# Tuning a minibinder against dihydrofolate reductase

Our target was dihydrofolate reductase from the Terrabacteria group.

Target sequence: MISLIAAVGKNNELGLDNHLIFNIPGDLKFFRNTTLGKTVIMGRKTYESIGKPLPKRINIVVSNSLKETDGITIINSFEEVLEKYLNSEEEVFIIGGESLYNYFINYAQNIYLTKVYANAVADKYFPSFDENNYNQTLLGENKENNLEYKHILYRRKNER

Starting binder: MKKRVVLSYFQAALIFDEFEDSEPGEAVPVRVTYKDENGKTKVKTLRVTAEADGIFEAVQEKLNE

In silico complex, binder last:
């Protein structure tokens, strides 16, 4: 089962020049609590930006060029991720970047969005998707650093 | 001109996790990216003590000691 998790602004802003655009410690806590003990899947550039695996999670990096190292598993293509996890009972989390979100949004069973009620200058964006295909659950909301935000779970509706 | 911490979302998430797993009063090693006084991007490992609600402020202060 493939899930996406991201924090976005009002216009789906993700980041600018690989920098954090919204400073919300409570969202970092939500990200940790949601993904802890689970499998997280990221692109090569995302992994290189953090420089080491996220602790207490299974870290998968999609890359044609990275060698297997302690603490990460390499999968060579998005298609291989899809083949292994789409129909698995295991929930795995796509954590970015933009290219992974763009590919996997079409297959997502669940989408965990932190929706920040603010605009920002950005060069990376979360893809648009048809929200009518999903049931929405408010998981929480708060205000930090003058930024209001909601944690929303989008669960894909059964076509039947 | 002070050194300024520059973080991706995932660098911030990693720092948060390391402090969440630490004991009170423990100095946590933190790898930070920052802009120096000339605007050049640099990397440094700091040993930072902080409570959960003051992590990024403590990192910023430690960087400029």

Every structure and every effect on binding here came from computation, not experiment.

## 1. E18I

We began with E18I, in the binder's first helix, where the glutamate formed a salt bridge with target K52. With this substitution, the predicted complex was about as tight as before. Isoleucine found no lasting partner, although binder L14 picked up target I50. The bridge seemed dispensable, and the starting design remained the parent, our best design so far.

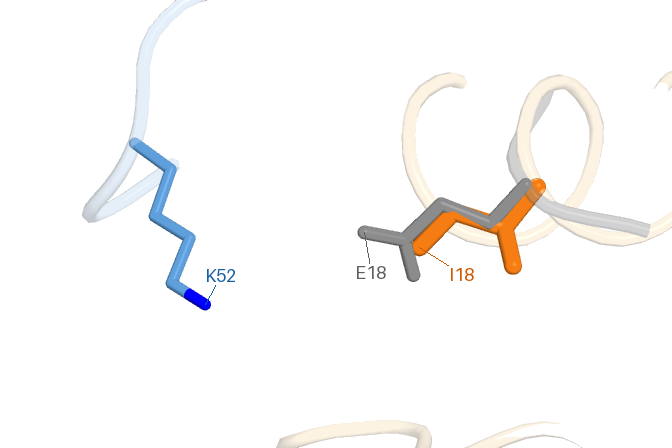
E18I beside target K52, with the old side chain gray, the new one orange and target residues blue. In every panel, a dashed line is a polar contact in that particular model; the description keeps to bonds found in a majority of the models.

## 2. F10A

In the same helix, F10A removed a ring that lay against target F31, T46, I50 and I95. Relative to the parent, it made the predicted interaction stronger, and we carried it forward. Alanine only grazed the pocket. Binder L14 gained target I50 and binder E57 hydrogen-bonded to target N23, while S8, Y9 and Q11 of the binder each lost a contact. Perhaps the ring had been too bulky for the helix to settle comfortably.

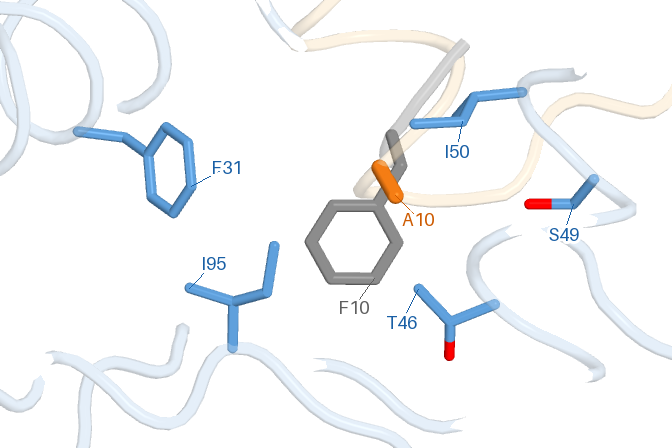
F10A among target F31, T46, S49, I50 and I95.

## 3. A12L, L14Q and D17N

Next came three substitutions in that helix. A12 had touched target L28, and L14 target I50, K52 and L54. D17 had rested against target P55 and formed salt bridges with R32 and R57.

The mutant's predicted interaction was far weaker than the parent's, and no reliable bound structure emerged. Crowding at 12, polarity at 14 or the missing charge at 17 could each have been responsible.

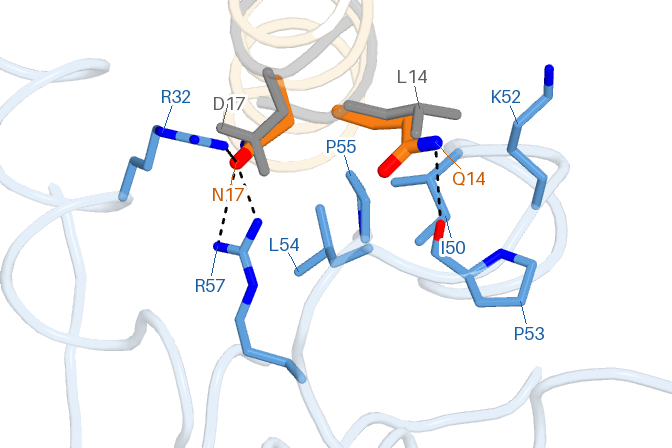
L14Q and D17N near target R32, I50, K52, L54 and R57.

## 4. Q11E, F16Y and A58N

In the first helix, Q11 brushed target S49 and I50, while F16 lay against target L28 and K29. A58, in the second helix, had no regular partner.

This mutant was predicted to associate more readily and became the parent. Y16 additionally reached target R32, and binder R31 hydrogen-bonded to the backbone of target S49. E11 still made only glancing contact, and N58 nothing steady. Tyrosine's hydroxyl may have suited the charged surroundings, but this mutant alone could not assign credit.

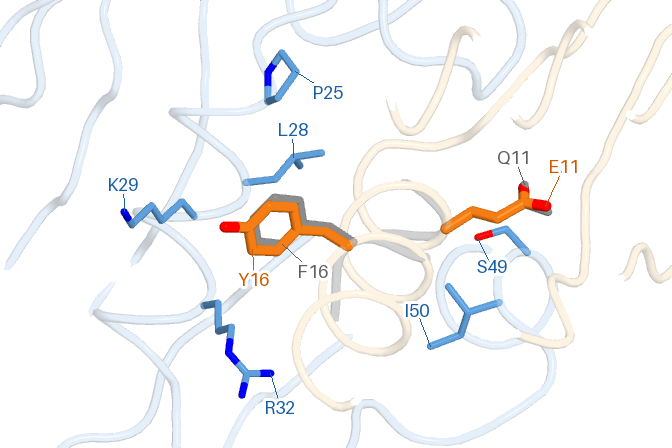
F16Y and Q11E with target L28, K29, R32, S49 and I50.

## 5. R31Q

R31Q changed the arginine in the binder's first strand that had just reached the backbone of target S49. The mutant was expected to engage the target less tightly than the parent. Glutamine only skimmed target residues 48 to 51, and binder F56 traded target L28 for L20 and N23. The shorter, neutral side chain probably could not maintain the hydrogen bond.

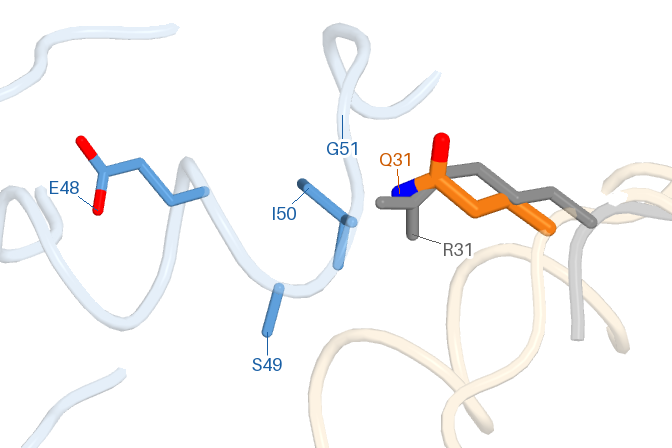
R31Q beside target E48, S49, I50 and G51.

## 6. F19L

F19L altered a first-helix residue with no sustained target contact. The mutant came out as a likely tighter binder, so we kept it. Leucine had no steady partner either, but in the binder's second helix I55 gained target P25 and L28, and F56 gained target L20. The smaller side chain may have let that helix move closer.

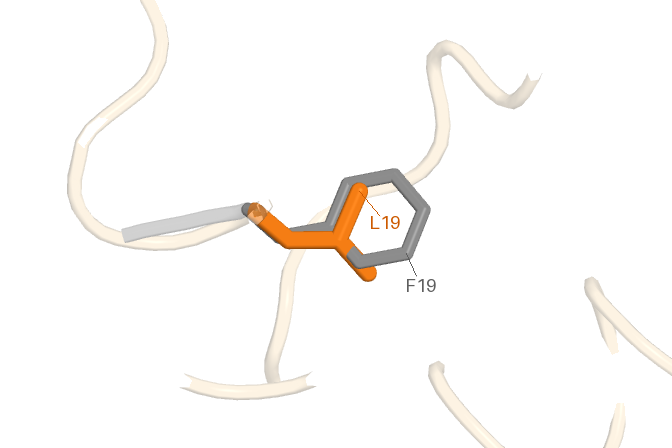
F19L, with no target residue close enough to draw.

## 7. Y16F, E18A and A52S

Here Y16 had lain along target L28, K29 and R32, E18 had paired with target K52, and A52, in a binder loop, had grazed target P25. With all three substitutions, the modelled complex was much weaker.

F16 kept the same neighbors, but A18 and S52 held none. Binder I55 lost target P25 and binder F56 lost target I24, despite gains at binder E11 and E57. E18I had suggested the salt bridge was expendable, so its loss alone seemed an unlikely explanation.

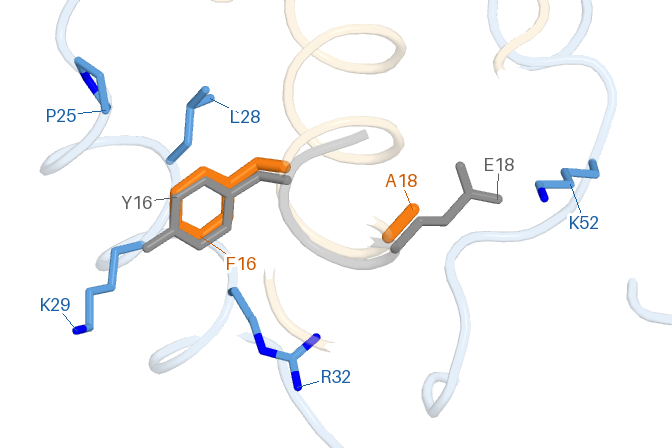
Y16F and E18A with target P25, L28, K29, R32 and K52.

## 8. L7F, S8A and D17E

In the loop before the first helix, L7 made a backbone hydrogen bond with target L20, and S8 touched target N18 and hydrogen-bonded to S49. Binder D17 held target R32, P55 and R57. Relative to the parent, these substitutions greatly weakened the predicted interaction.

F7 kept the backbone bond and added contact with target L20, but A8 could not replace serine's hydrogen bond. E17 retained both salt bridges yet lost target P55, while binder Y16 and E20 lost target R32. The missing hydroxyl or the longer acid might have mattered, though neither was isolated.

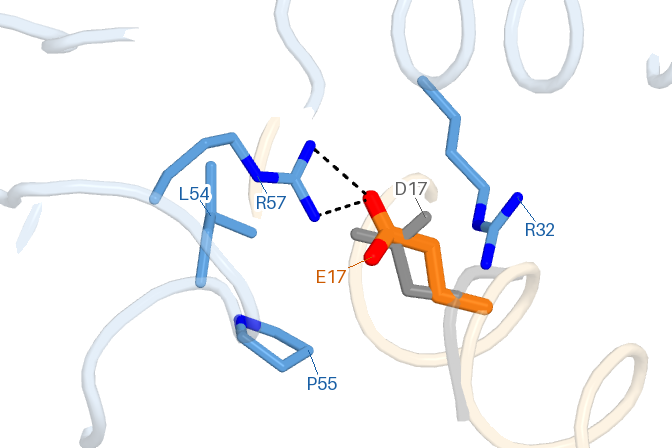
D17E with target R32, L54, P55 and R57.

## 9. V6S, S8Y and Y16W

In the same loop, V6 rested on target H19, and S8 met target N18 and S49. In the helix, Y16 covered target L28, K29 and R32. The mutant lost a great deal of predicted strength against the parent and could not be placed on the target with confidence. Two larger rings may have caused crowding, or serine may have been a poor replacement for valine's nonpolar surface.

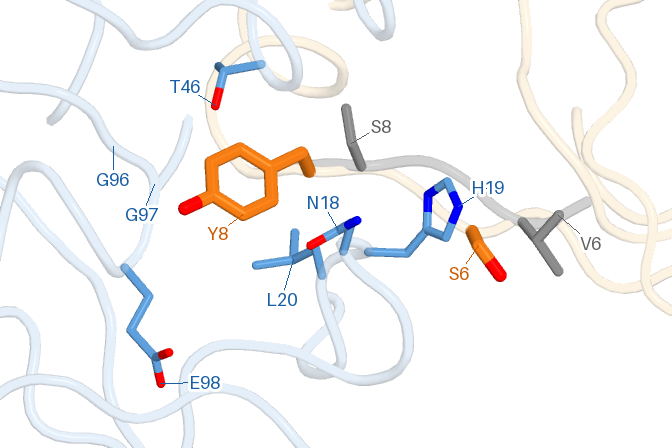
S8Y and V6S near target N18, H19, L20 and T46.

## 10. L7A, A10W and L14M

Binder L7 supplied the backbone bond to target L20, A10 sat lightly near target T46, S49, I50 and L54, and L14 contacted target I50, K52 and L54. This mutant was predicted to associate far less readily than the parent.

A7 preserved the backbone bond. W10 reached target T46, I50, I95 and G97 and hydrogen-bonded to the I95 backbone, while M14 exchanged target I50 for P55. Binder I55 lost both its partners, and F56 lost target I24. Filling the pocket may have displaced the binder, though the other substitutions could also have contributed.

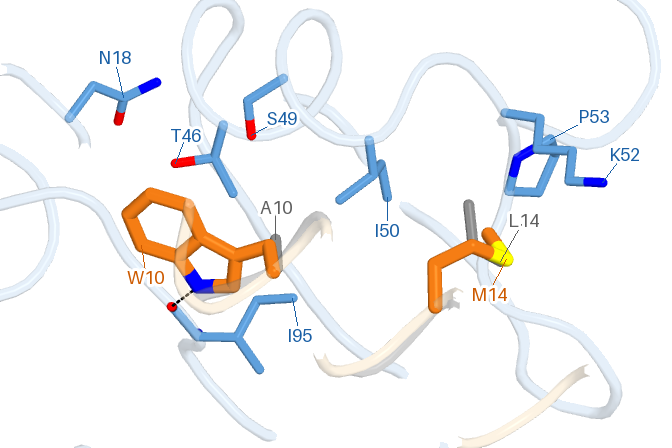
A10W and L14M with target T46, I50, K52 and I95.

## 11. D53Y

D53Y changed a binder loop residue that only brushed target P25. The mutant was expected to hold the target less tightly than the parent. Tyrosine lay against target P25 and hydrogen-bonded to E144, but binder I55 and F56 both lost target P25, and F56 also lost I24. The new ring apparently competed with the second helix for that patch.

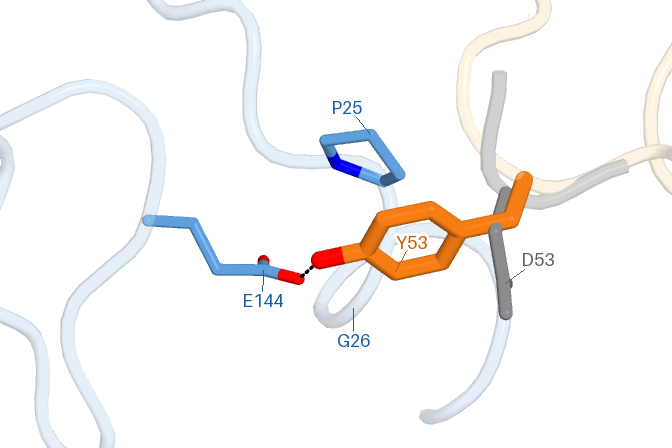
D53Y near target P25, G26 and E144.

## 12. K35F

Binder K35, in the first strand, formed a salt bridge with the target's own D17. K35F came out as a likely much looser binder. Phenylalanine touched target H19 instead, and binder I55 and F56 lost target P25 and I24, respectively. A ring probably could not compensate for the charge pair, which seemed more valuable than the one at binder E18.

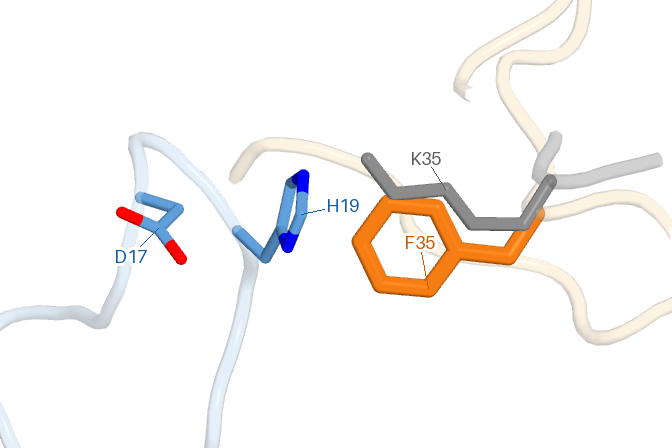
K35F beside target D17 and H19.

## 13. Y16F

Now Y16F came alone, removing the hydroxyl from the ring that contacted target L28, K29 and R32. The predicted complex was weaker than the parent's. All three neighbors remained, and only the contact between binder F56 and target I24 disappeared. So the hydroxyl seemed useful, perhaps because of the polar surroundings, although the contacts did not show how.

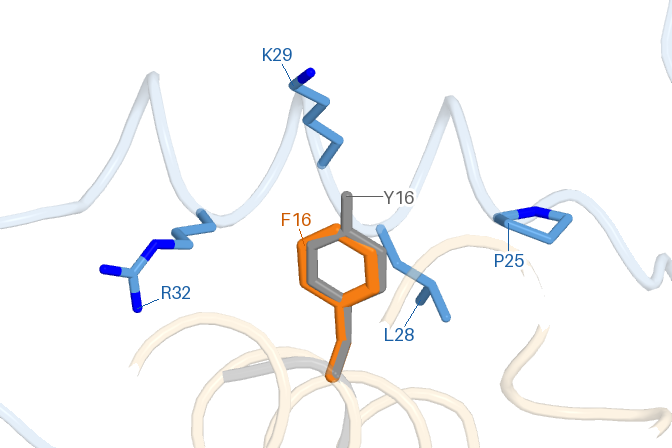
Y16F with target P25, L28, K29 and R32.

## 14. A10Y

A10Y replaced the alanine lying loosely beside target T46, S49, I50 and L54. Relative to the parent, it weakened the predicted interaction. Tyrosine contacted target T46, I50 and I95 and hydrogen-bonded to the I95 backbone, but binder L14 lost target I50. That contact had also been absent with phenylalanine and in the tryptophan mutant, suggesting that a ring here kept the helix from seating well.

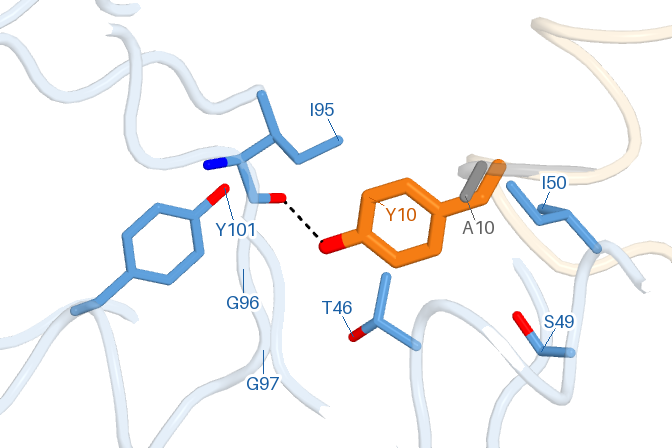
A10Y among target T46, I50, I95 and Y101.

## 15. E11Q

E11Q restored the starting residue where glutamate only skimmed target S49 and I50. The mutant lost predicted strength against the parent. Glutamine made fuller contact with both and hydrogen-bonded to the S49 backbone, yet binder I55 lost target P25 and L28, and F56 lost target I24. The local gain may have drawn the second helix away from its patch.

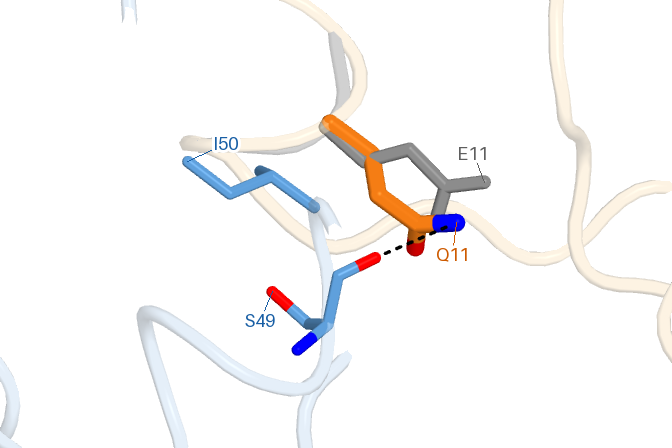
E11Q beside target S49 and I50.

## 16. Y9I

Y9I replaced a first-helix tyrosine that hydrogen-bonded to target D27 and nestled against L28 and F31. The mutant was predicted to associate far less readily, and no dependable binding position was found. Isoleucine offered neither the ring nor the hydroxyl, and this partly nonpolar, partly acidic pocket may have needed both.

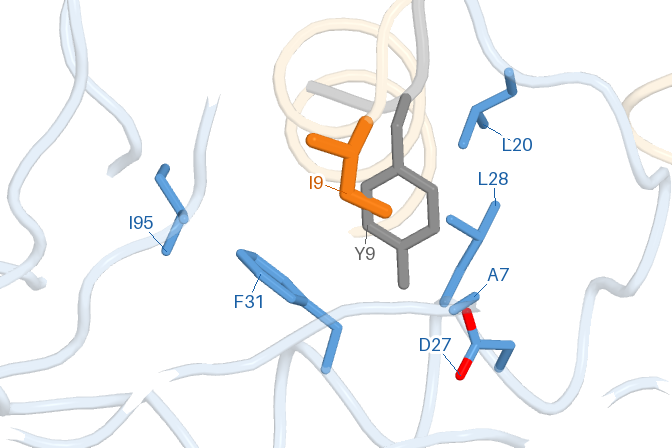
Y9I among target A7, L20, D27, L28 and F31.

## 17. L7V, Y9N and Y16W

These substitutions changed L7, backbone-bonded to target L20; Y9, against target D27, L28 and F31; and Y16, along target L28, K29 and R32. The mutant was expected to engage the target much less tightly than the parent, and its placement was again uncertain. Given Y9I, losing the tyrosine at 9 might have sufficed, but we could not clear the other two.

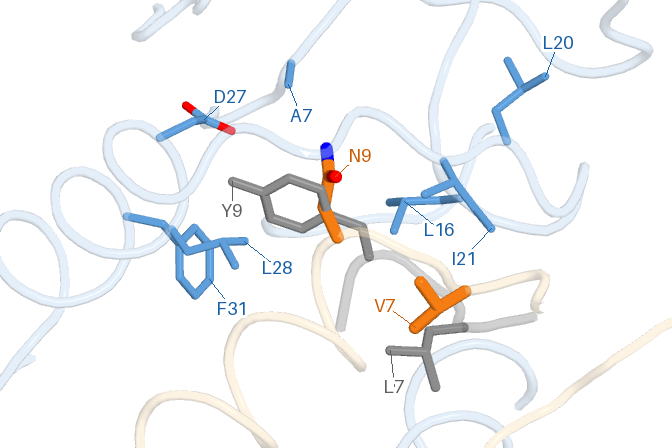
Y9N and L7V near target L20, D27, L28 and F31.

## 18. A27L

A27L enlarged a first-strand residue with no persistent target contact. The mutant came out as a likely tighter binder and became the parent. Leucine had no steady target partner either, so the contacts left the gain unexplained. It may have improved packing within the binder.

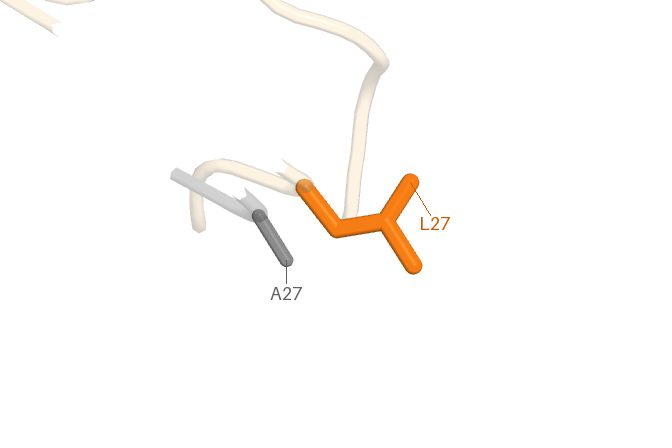
A27L, with no target residue near enough to draw.

## What the predictions favored

The best design carried F10A, Q11E, F16Y, F19L, A27L and A58N. It had a confidently modelled interface and far stronger predicted binding than the start.

Final binder: MKKRVVLSYAEAALIYDELEDSEPGELVPVRVTYKDENGKTKVKTLRVTAEADGIFENVQEKLNE

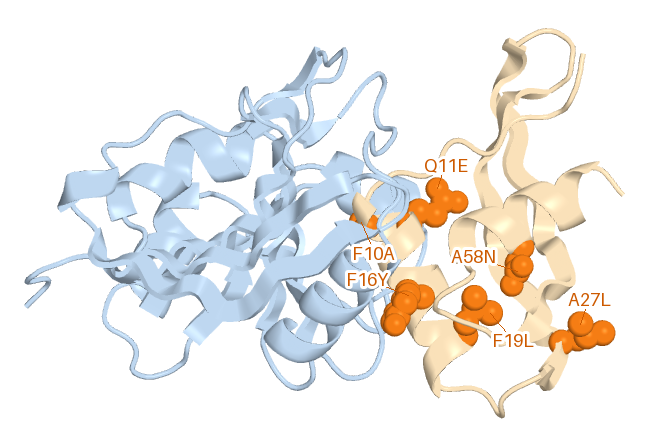
The whole final complex, with the target pale blue, the binder pale orange and side chains that differ from the start as orange spheres.

So what did this target want? In the binder's first helix, the predictions favored tyrosine at 9 against target D27, L28 and F31, a small residue at 10, glutamate over glutamine at 11, and tyrosine over phenylalanine at 16. Outside it, they favored arginine at 31 for the backbone of target S49 and lysine at 35 for target D17. Leucines at 19 and 27 helped, apparently indirectly.

The best model also used binder L7's backbone at target L20, S8's hydroxyl at target S49, L14 at target I50 and L54, and the acids D17 and D21 at the basic patch of target R32, K56 and R57. None of these was tested alone. The salt bridge from binder E18 appeared optional.

The predictions argued against rings at binder positions 10, 35 and 53, and against losing Y9. They also favored keeping the nonpolar I55 and F56 seated around target I24, P25 and L28. Several mutants gained local contacts while loosening that patch, and their predicted binding fell.